Designing a minibinder against the ribosomal silencing factor RsfS

The target was RsfS from Chloroflexota, a member of a bacterial protein family that keeps ribosomal subunits from joining. Its site spanned a face of strands, the adjoining loops and some helical residues, mixing aromatic side chains with a few acidic ones.

Target sequence: MNKLENSNSLDLSRRIVDIASDQKADDILLLDVRSQIYYTDFLVFFSMDTDRQINAVVRDIESQLKANGNTLYTKEGLAENGWVVMDFFDVIVHIFKPEVREIYQLEKFFEFGTELVRMI

The starting binder had 91 residues and met this site with helices 1 and 3.

Starting sequence: MTKKEKVEEYLRSLQEDSDKLYEKLPKMSIEEIEKALKEHEEGYEKDKEFVKNVLKDDEEEREKKLFLLERHFNIVLFNIEMVLAIKKKAQ

Folding the sequences together gives this model.
């Protein structure tokens, strides 16, 4: 029943998850934050081991989403710092190197969001 | 330099500032992060006034730039608040 309620932002977030999974990202997390954050609908988090892998997945996400008419509004951070953020308006993507993610223990922060996908 | 280009350069500098902040955040104390949070909020008001003043005669471009500025502000604010919350739980 609930699957008949389509959301372009949910479909967009699932596509980003699929791209990250195909690029062999680790610890993929999709959170529904519509009740907590007014400026976006979903957060996607995942980890990549190297600058090259982060830069490659960033290019892949941006290219595929642009082909579907989804505009990248801003990109924050640098792969060499181990934290990159991509803003697609309804979905915000956070990409971490594992050592940066470990320092932050991000899972403790997202207790009140609704977890839709978790892949290790 | 056009007014549009002047604002674009300003916004680019804000993004460069946030990149430097993200490099430091893992090493910052709770007190330093709380200070950064307050400065980010205060800086946002100044950033809005800069955009409004420089583009006062171009409503379309002004609203476009204020939109992008607000998104940047919120993303950085979230990241600062996330790190702060995590560090407080760890201590």

Structures and binding changes all came from computer predictions, and nothing was measured in the lab. Each round began from the best design so far, and every replacement was in the binder.

1. The replacements were Y to F at position 22, H to A at 72 and I to L at 86. Y22 had packed on target E76, G77 and W83, H72 had hydrogen-bonded to target E76, and I86 had touched target Y104, L106 and F109. Carrying all three, the binder was predicted to bind far worse than the starting design. F22 retained only E76, A72 hardly reached it, and L86 lost L106. Contacts thinned at every position, so no single replacement could be blamed.

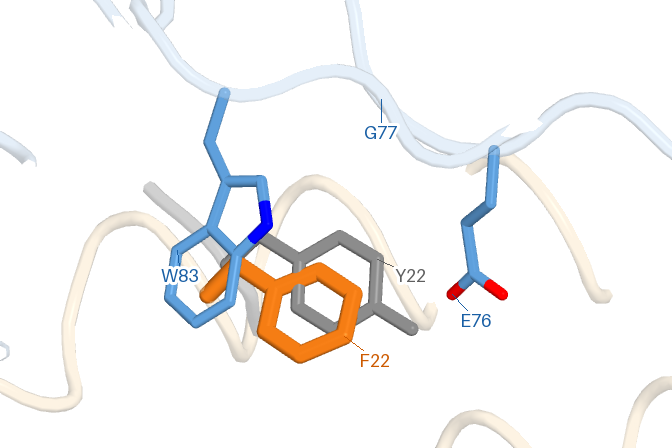
Y to F at position 22 beside target E76, G77 and W83, with the old side chain gray, the new one orange and target residues blue. Each close-up shows one of several predicted models, with close polar atoms joined by dashes; the discussion ignores those that don't recur across predictions.

2. N to S at position 79 shortened a helix 3 side chain that rested on target W83. This binder was a much weaker predicted hit than the starting design, and it could not be placed reliably on the target. Serine may have covered the tryptophan less well in this setting, but there were no contacts to confirm that.

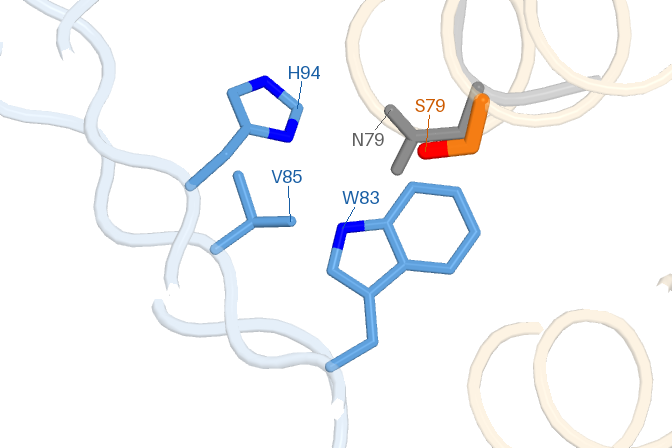
N to S at position 79, overlaid on the earlier pose, with target W83, V85 and H94.

3. Q to M at position 15 changed a helix 1 residue that hydrogen-bonded to the backbone of target K75. Relative to the starting design, it seemed to favor complex formation in the model, and it was carried forward. M15 packed on target T74 instead. Binder Y22 took over from S18 in hydrogen-bonding to target E76, and binder D19 no longer sat close to that glutamate. The added packing and reduced charge repulsion may both have helped.

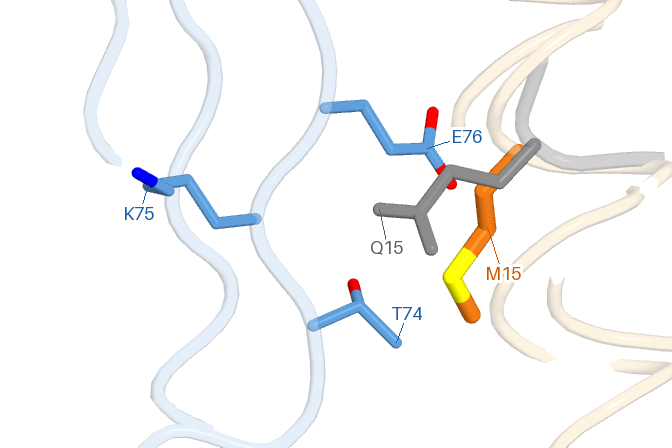
Q to M at position 15, with target T74, K75 and E76.

4. R to I at position 71 changed a helix 3 residue that formed a salt bridge with target D87, hydrogen-bonded to the backbone of target Y39 and F89, and packed on target Y73 and F89. The predicted outcome was a greatly destabilized complex, with no dependable pose. Isoleucine has neither the reach, the charge nor the side-chain hydrogen-bond donors of arginine, which probably explained the loss.

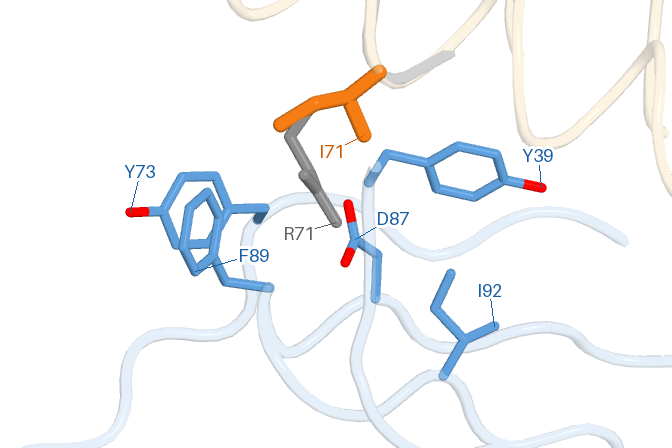
R to I at position 71, overlaid on the earlier pose, with target Y39, Y73, D87, F89 and I92.

5. D to T at position 19 came with L to H at 68. D19 had packed on target G77 and L78 and hydrogen-bonded to the G77 backbone, while L68 only grazed target Y73. Predicted affinity turned out higher, and both replacements were kept. T19 preserved the aspartate's contacts, and H68 packed on Y73 and hydrogen-bonded to it. The gain could have come from that closer contact, from removing a negative charge near an acidic patch, or from both.

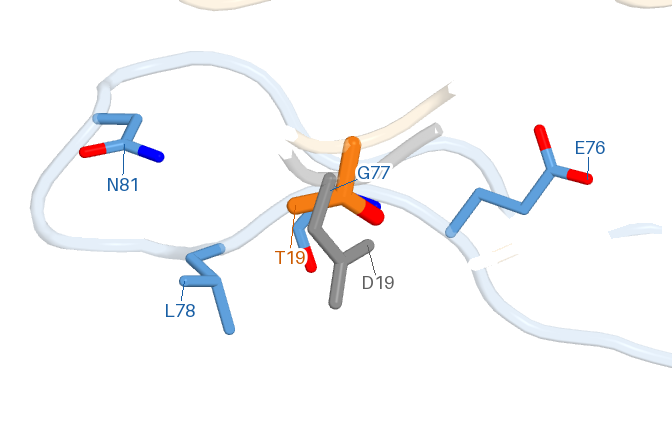
D to T at position 19, with target E76, G77, L78 and N81.

6. This round combined K to M at position 64, R to L at 71 and I to A at 86. K64 had brushed target Y73, R71 had its network around target D87, and I86 lay on target Y104. With these, the binder was predicted to bind far worse than the best design so far. It adopted a different pose, with M64 on target Y39, L71 on target I92 and A86 making no lasting contact. Given round 4, losing the arginine was the likeliest cause.

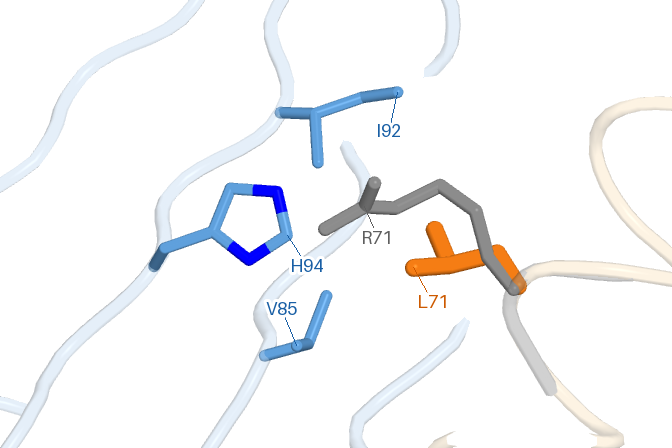
R to L at position 71, with the old binder laid onto the new pose, beside target V85, I92 and H94.

7. Next came M to I at position 15, T to I at 19 and F to L at 67. M15 had touched target T74 and E76, T19 target G77 and L78, and F67 target Y73 and F89. The result was a far weaker predicted hit, with no trustworthy placement. Removing the threonine hydroxyl or the aromatic ring could have mattered, but the effects could not be separated.

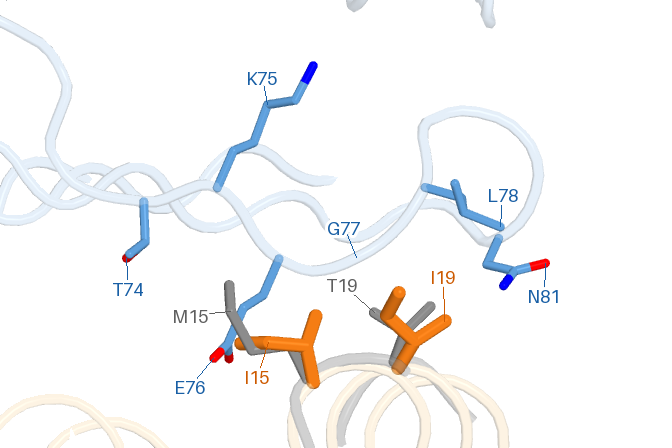
T to I at position 19 and M to I at 15, overlaid on the earlier pose, with target T74, K75, E76, G77, L78 and N81.

8. The replacements were M to K at position 15, H to K at 72 and N to S at 79. M15 had packed on target T74 and E76, H72 had hydrogen-bonded to E76, and N79 had rested on target W83. Relative to the best design so far, the trio seemed to favor the modelled complex, and all three were carried forward. K15 hydrogen-bonded to the backbone of target K75, K72 formed a salt bridge with E76, and S79 still touched W83. Positive charge near the glutamate plausibly helped, though no replacement was isolated. The serine that fared badly alone in round 2 was tolerated here, so its effect apparently depended on context.

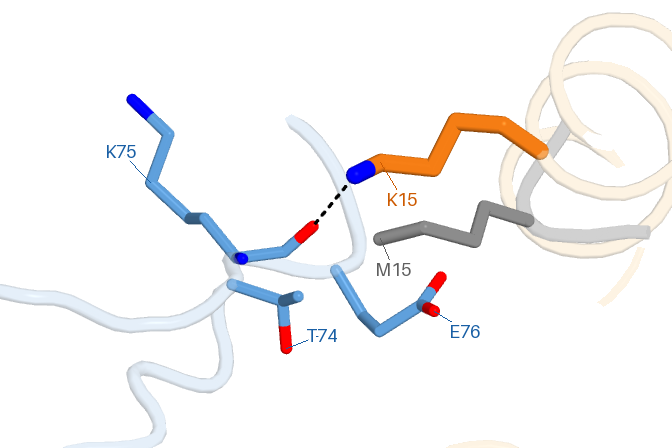
M to K at position 15, with target T74, K75 and E76.

9. P to V at position 26 altered a helix 1 residue lying against target W83 and V100. In the prediction, this strongly destabilized the complex. V26 made no consistent contact with the target. Proline's ring, or the local backbone shape it imposes, may have been what fitted this edge of the site.

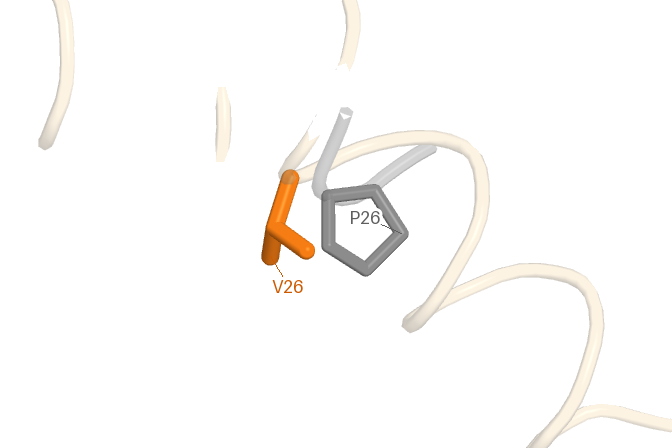
P to V at position 26, with the old binder laid onto the new pose and no target residue near enough to draw.

10. I to R at position 75 was paired with K to F at 87. I75 had packed on target D87 and I92, whereas binder K87 had no steady partner. Computed affinity came out far lower. Yet R75 formed salt bridges with target E76 and D87, and F87 packed on target I103 and Y104, so the contacts did not explain the result. One possibility was the cost of burying another charge near binder R71 and K72.

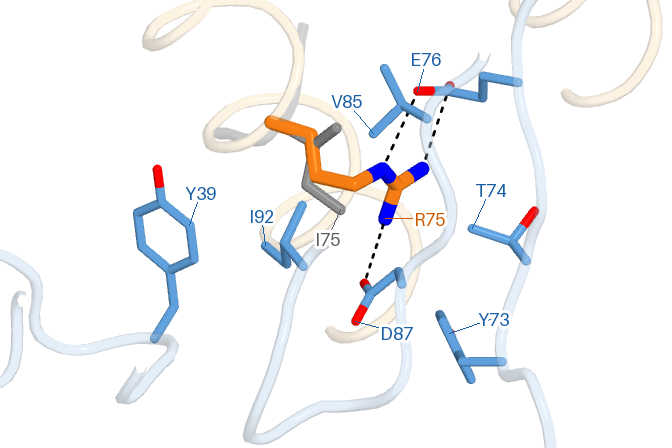
I to R at position 75, with target Y39, Y73, T74, E76, V85, D87 and I92.

11. P to F at position 26 came with K to Y at 72. The proline had touched target W83 and V100, and the lysine had paired with target E76. Carrying both, the binder was expected to bind far worse than the best design so far. The pose shifted, F26 lay on target N81, and Y72 found no stable contact. Either change could have displaced the binder, which also lost several other helix 1 contacts.

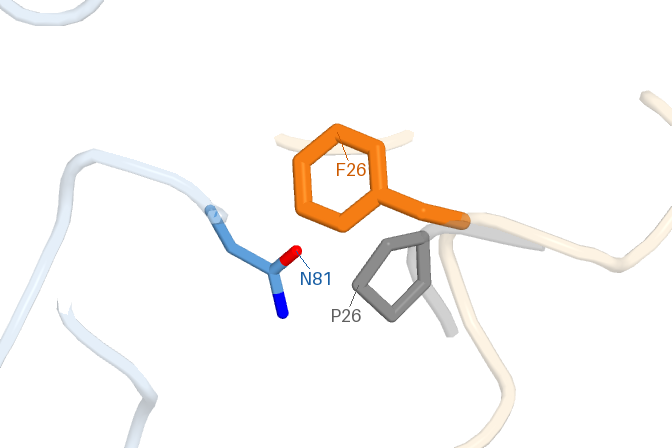
P to F at position 26, with the old binder laid onto the new pose, beside target N81.

12. This round made E to L at position 23, E to F at 70 and R to F at 71. E23 had packed on target N81, E70 had hydrogen-bonded to target Y38, and R71 had bridged to target D87 and nearby backbone. The variant was a much weaker hit in the model and had no reliable pose. That fitted the earlier losses of R71, although the other two replacements may have contributed.

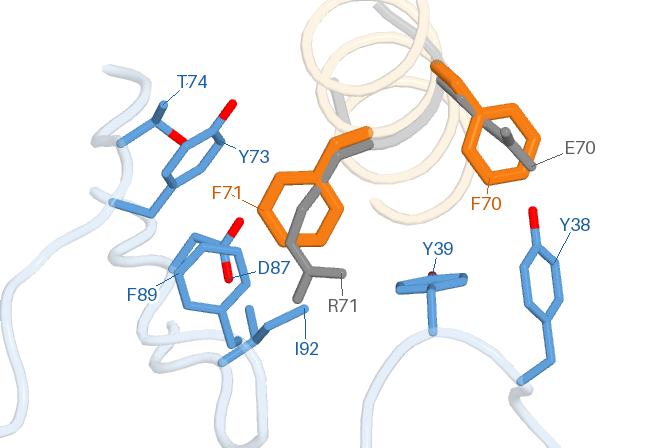
R to F at position 71 and E to F at 70, overlaid on the earlier pose, with target Y38, Y39, Y73, T74, D87, F89 and I92.

13. Y to W at position 22 accompanied V to Y at 76. Y22 had covered target E76, G77, W83 and V85, while binder V76 scarcely reached target E76. Relative to the best design so far, the pair seemed to disfavor the predicted complex. W22 kept the same partners and Y76 hydrogen-bonded to E76, but binder S18 and K72 lost their bonds to that glutamate. The added bulk may have crowded them out.

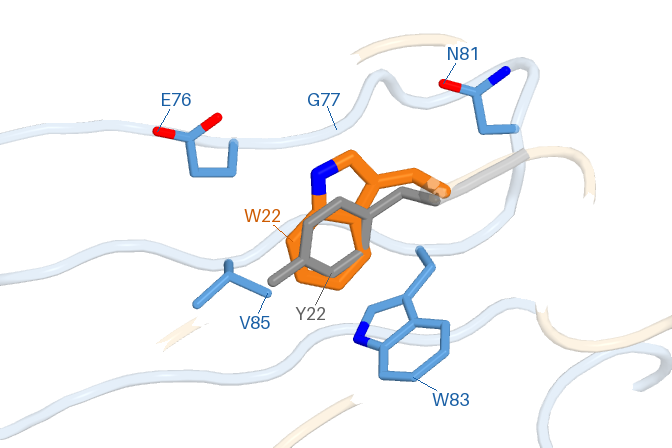
Y to W at position 22, with target E76, G77, N81, W83 and V85.

14. The replacements were Y to F at position 22, I to V at 75 and F to M at 78. Y22 had the contacts just described, I75 lay on target D87 and I92, and F78 sat among target I37, L43, F45, H94, F109 and F110. The computed outcome was a much less stable complex. F22 kept its partners and V75 traded I92 for target T74 and V85, but M78 touched only target Y39 and L43. Poorer filling of the hydrophobic pocket was the leading suspect.

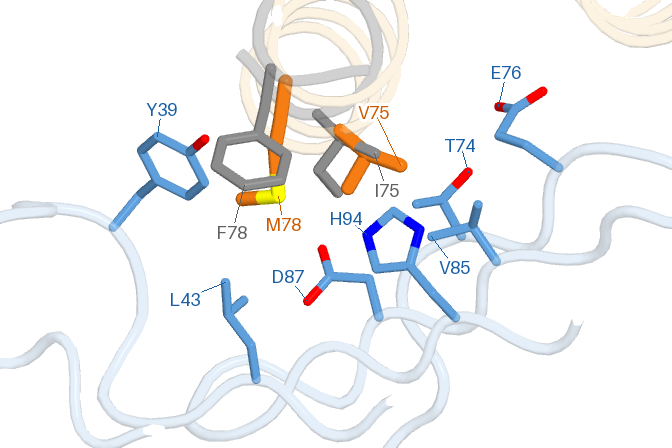
F to M at position 78 and I to V at 75, with target Y39, L43, T74, E76, V85, D87 and H94.

15. H to Y at position 68 changed the residue hydrogen-bonded to target Y73. Predicted affinity was about unchanged, and the histidine stayed. Y68 packed on target Y73 and T74 without the hydrogen bond, suggesting that ring packing could stand in for it.

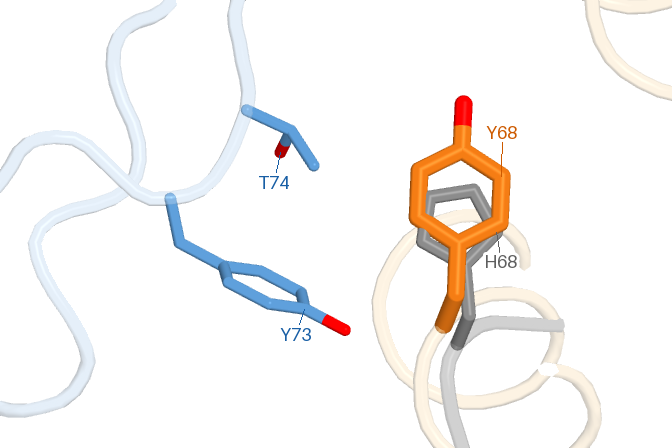
H to Y at position 68, with target Y73 and T74.

16. H to T at position 68 came with E to L at 70 and F to M at 78. H68 and E70 had hydrogen-bonded to target Y73 and Y38 respectively, and F78 had filled the hydrophobic pocket. With all three, the binder was predicted to bind far worse than the best design so far. T68 lost steady contact, L70 only skimmed Y38, and M78 reached just target Y39 and F110. Methionine again seemed a poor fit, though it was never tried alone.

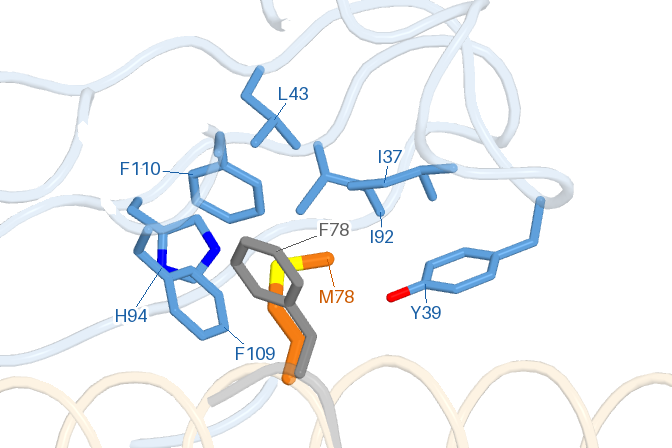
F to M at position 78, with target I37, Y39, L43, I92, H94, F109 and F110.

17. K to A at position 72 changed the lysine paired with target E76. This binder was a far weaker predicted hit, and no convincing pose emerged. As a lone replacement, it supported the inference from rounds 1 and 11 that this position needed a side chain able to bond with E76.

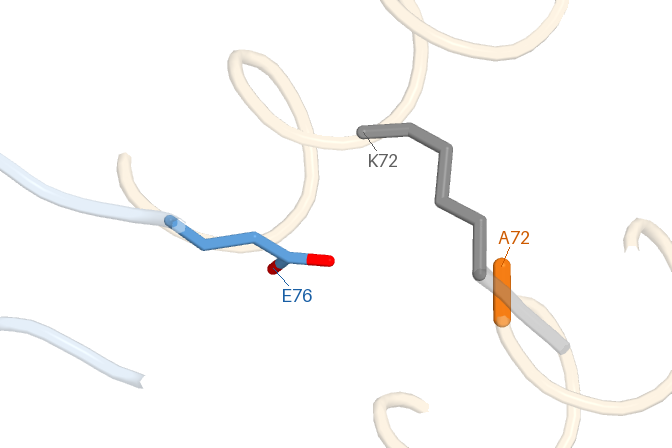
K to A at position 72, overlaid on the earlier pose, with target E76.

The best design overall came from round 8 and differed from the start by K15, T19, H68, K72 and S79. It was predicted to bind far better than the starting design, with a confidently modelled interface.

Final sequence: MTKKEKVEEYLRSLKEDSTKLYEKLPKMSIEEIEKALKEHEEGYEKDKEFVKNVLKDDEEEREKKLFHLERKFNIVLFSIEMVLAIKKKAQ

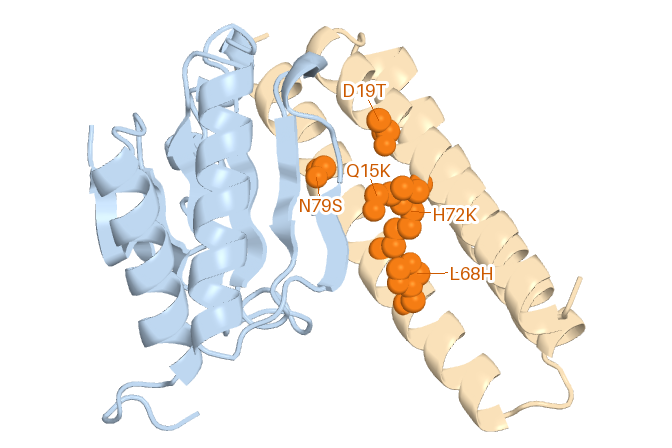
The final complex, with the target pale blue, the binder pale orange and side chains that differ from the start as orange spheres.

The predictions favored a binder with two charged anchors on helix 3: arginine at position 71 for target D87 and the Y39 and F89 backbone, and lysine at 72 for target E76. Beside them, they favored phenylalanine at 78 in the pocket lined by target L43, F45, F109 and F110, isoleucine at 75, and histidine or tyrosine at 68 against target Y73. On helix 1, they favored proline at 26 and tyrosine at 22 against target W83, with lysine at 15 and neutral threonine at 19 near the E76 patch. The evidence was firmest for positions 26, 71 and 72, where single replacements were tested, while the value of serine at 79 stayed uncertain.

The predictions argued against hydrophobic replacements for either anchor and, more tentatively, against methionine in the pocket, another charge at 75 or extra bulk around target E76.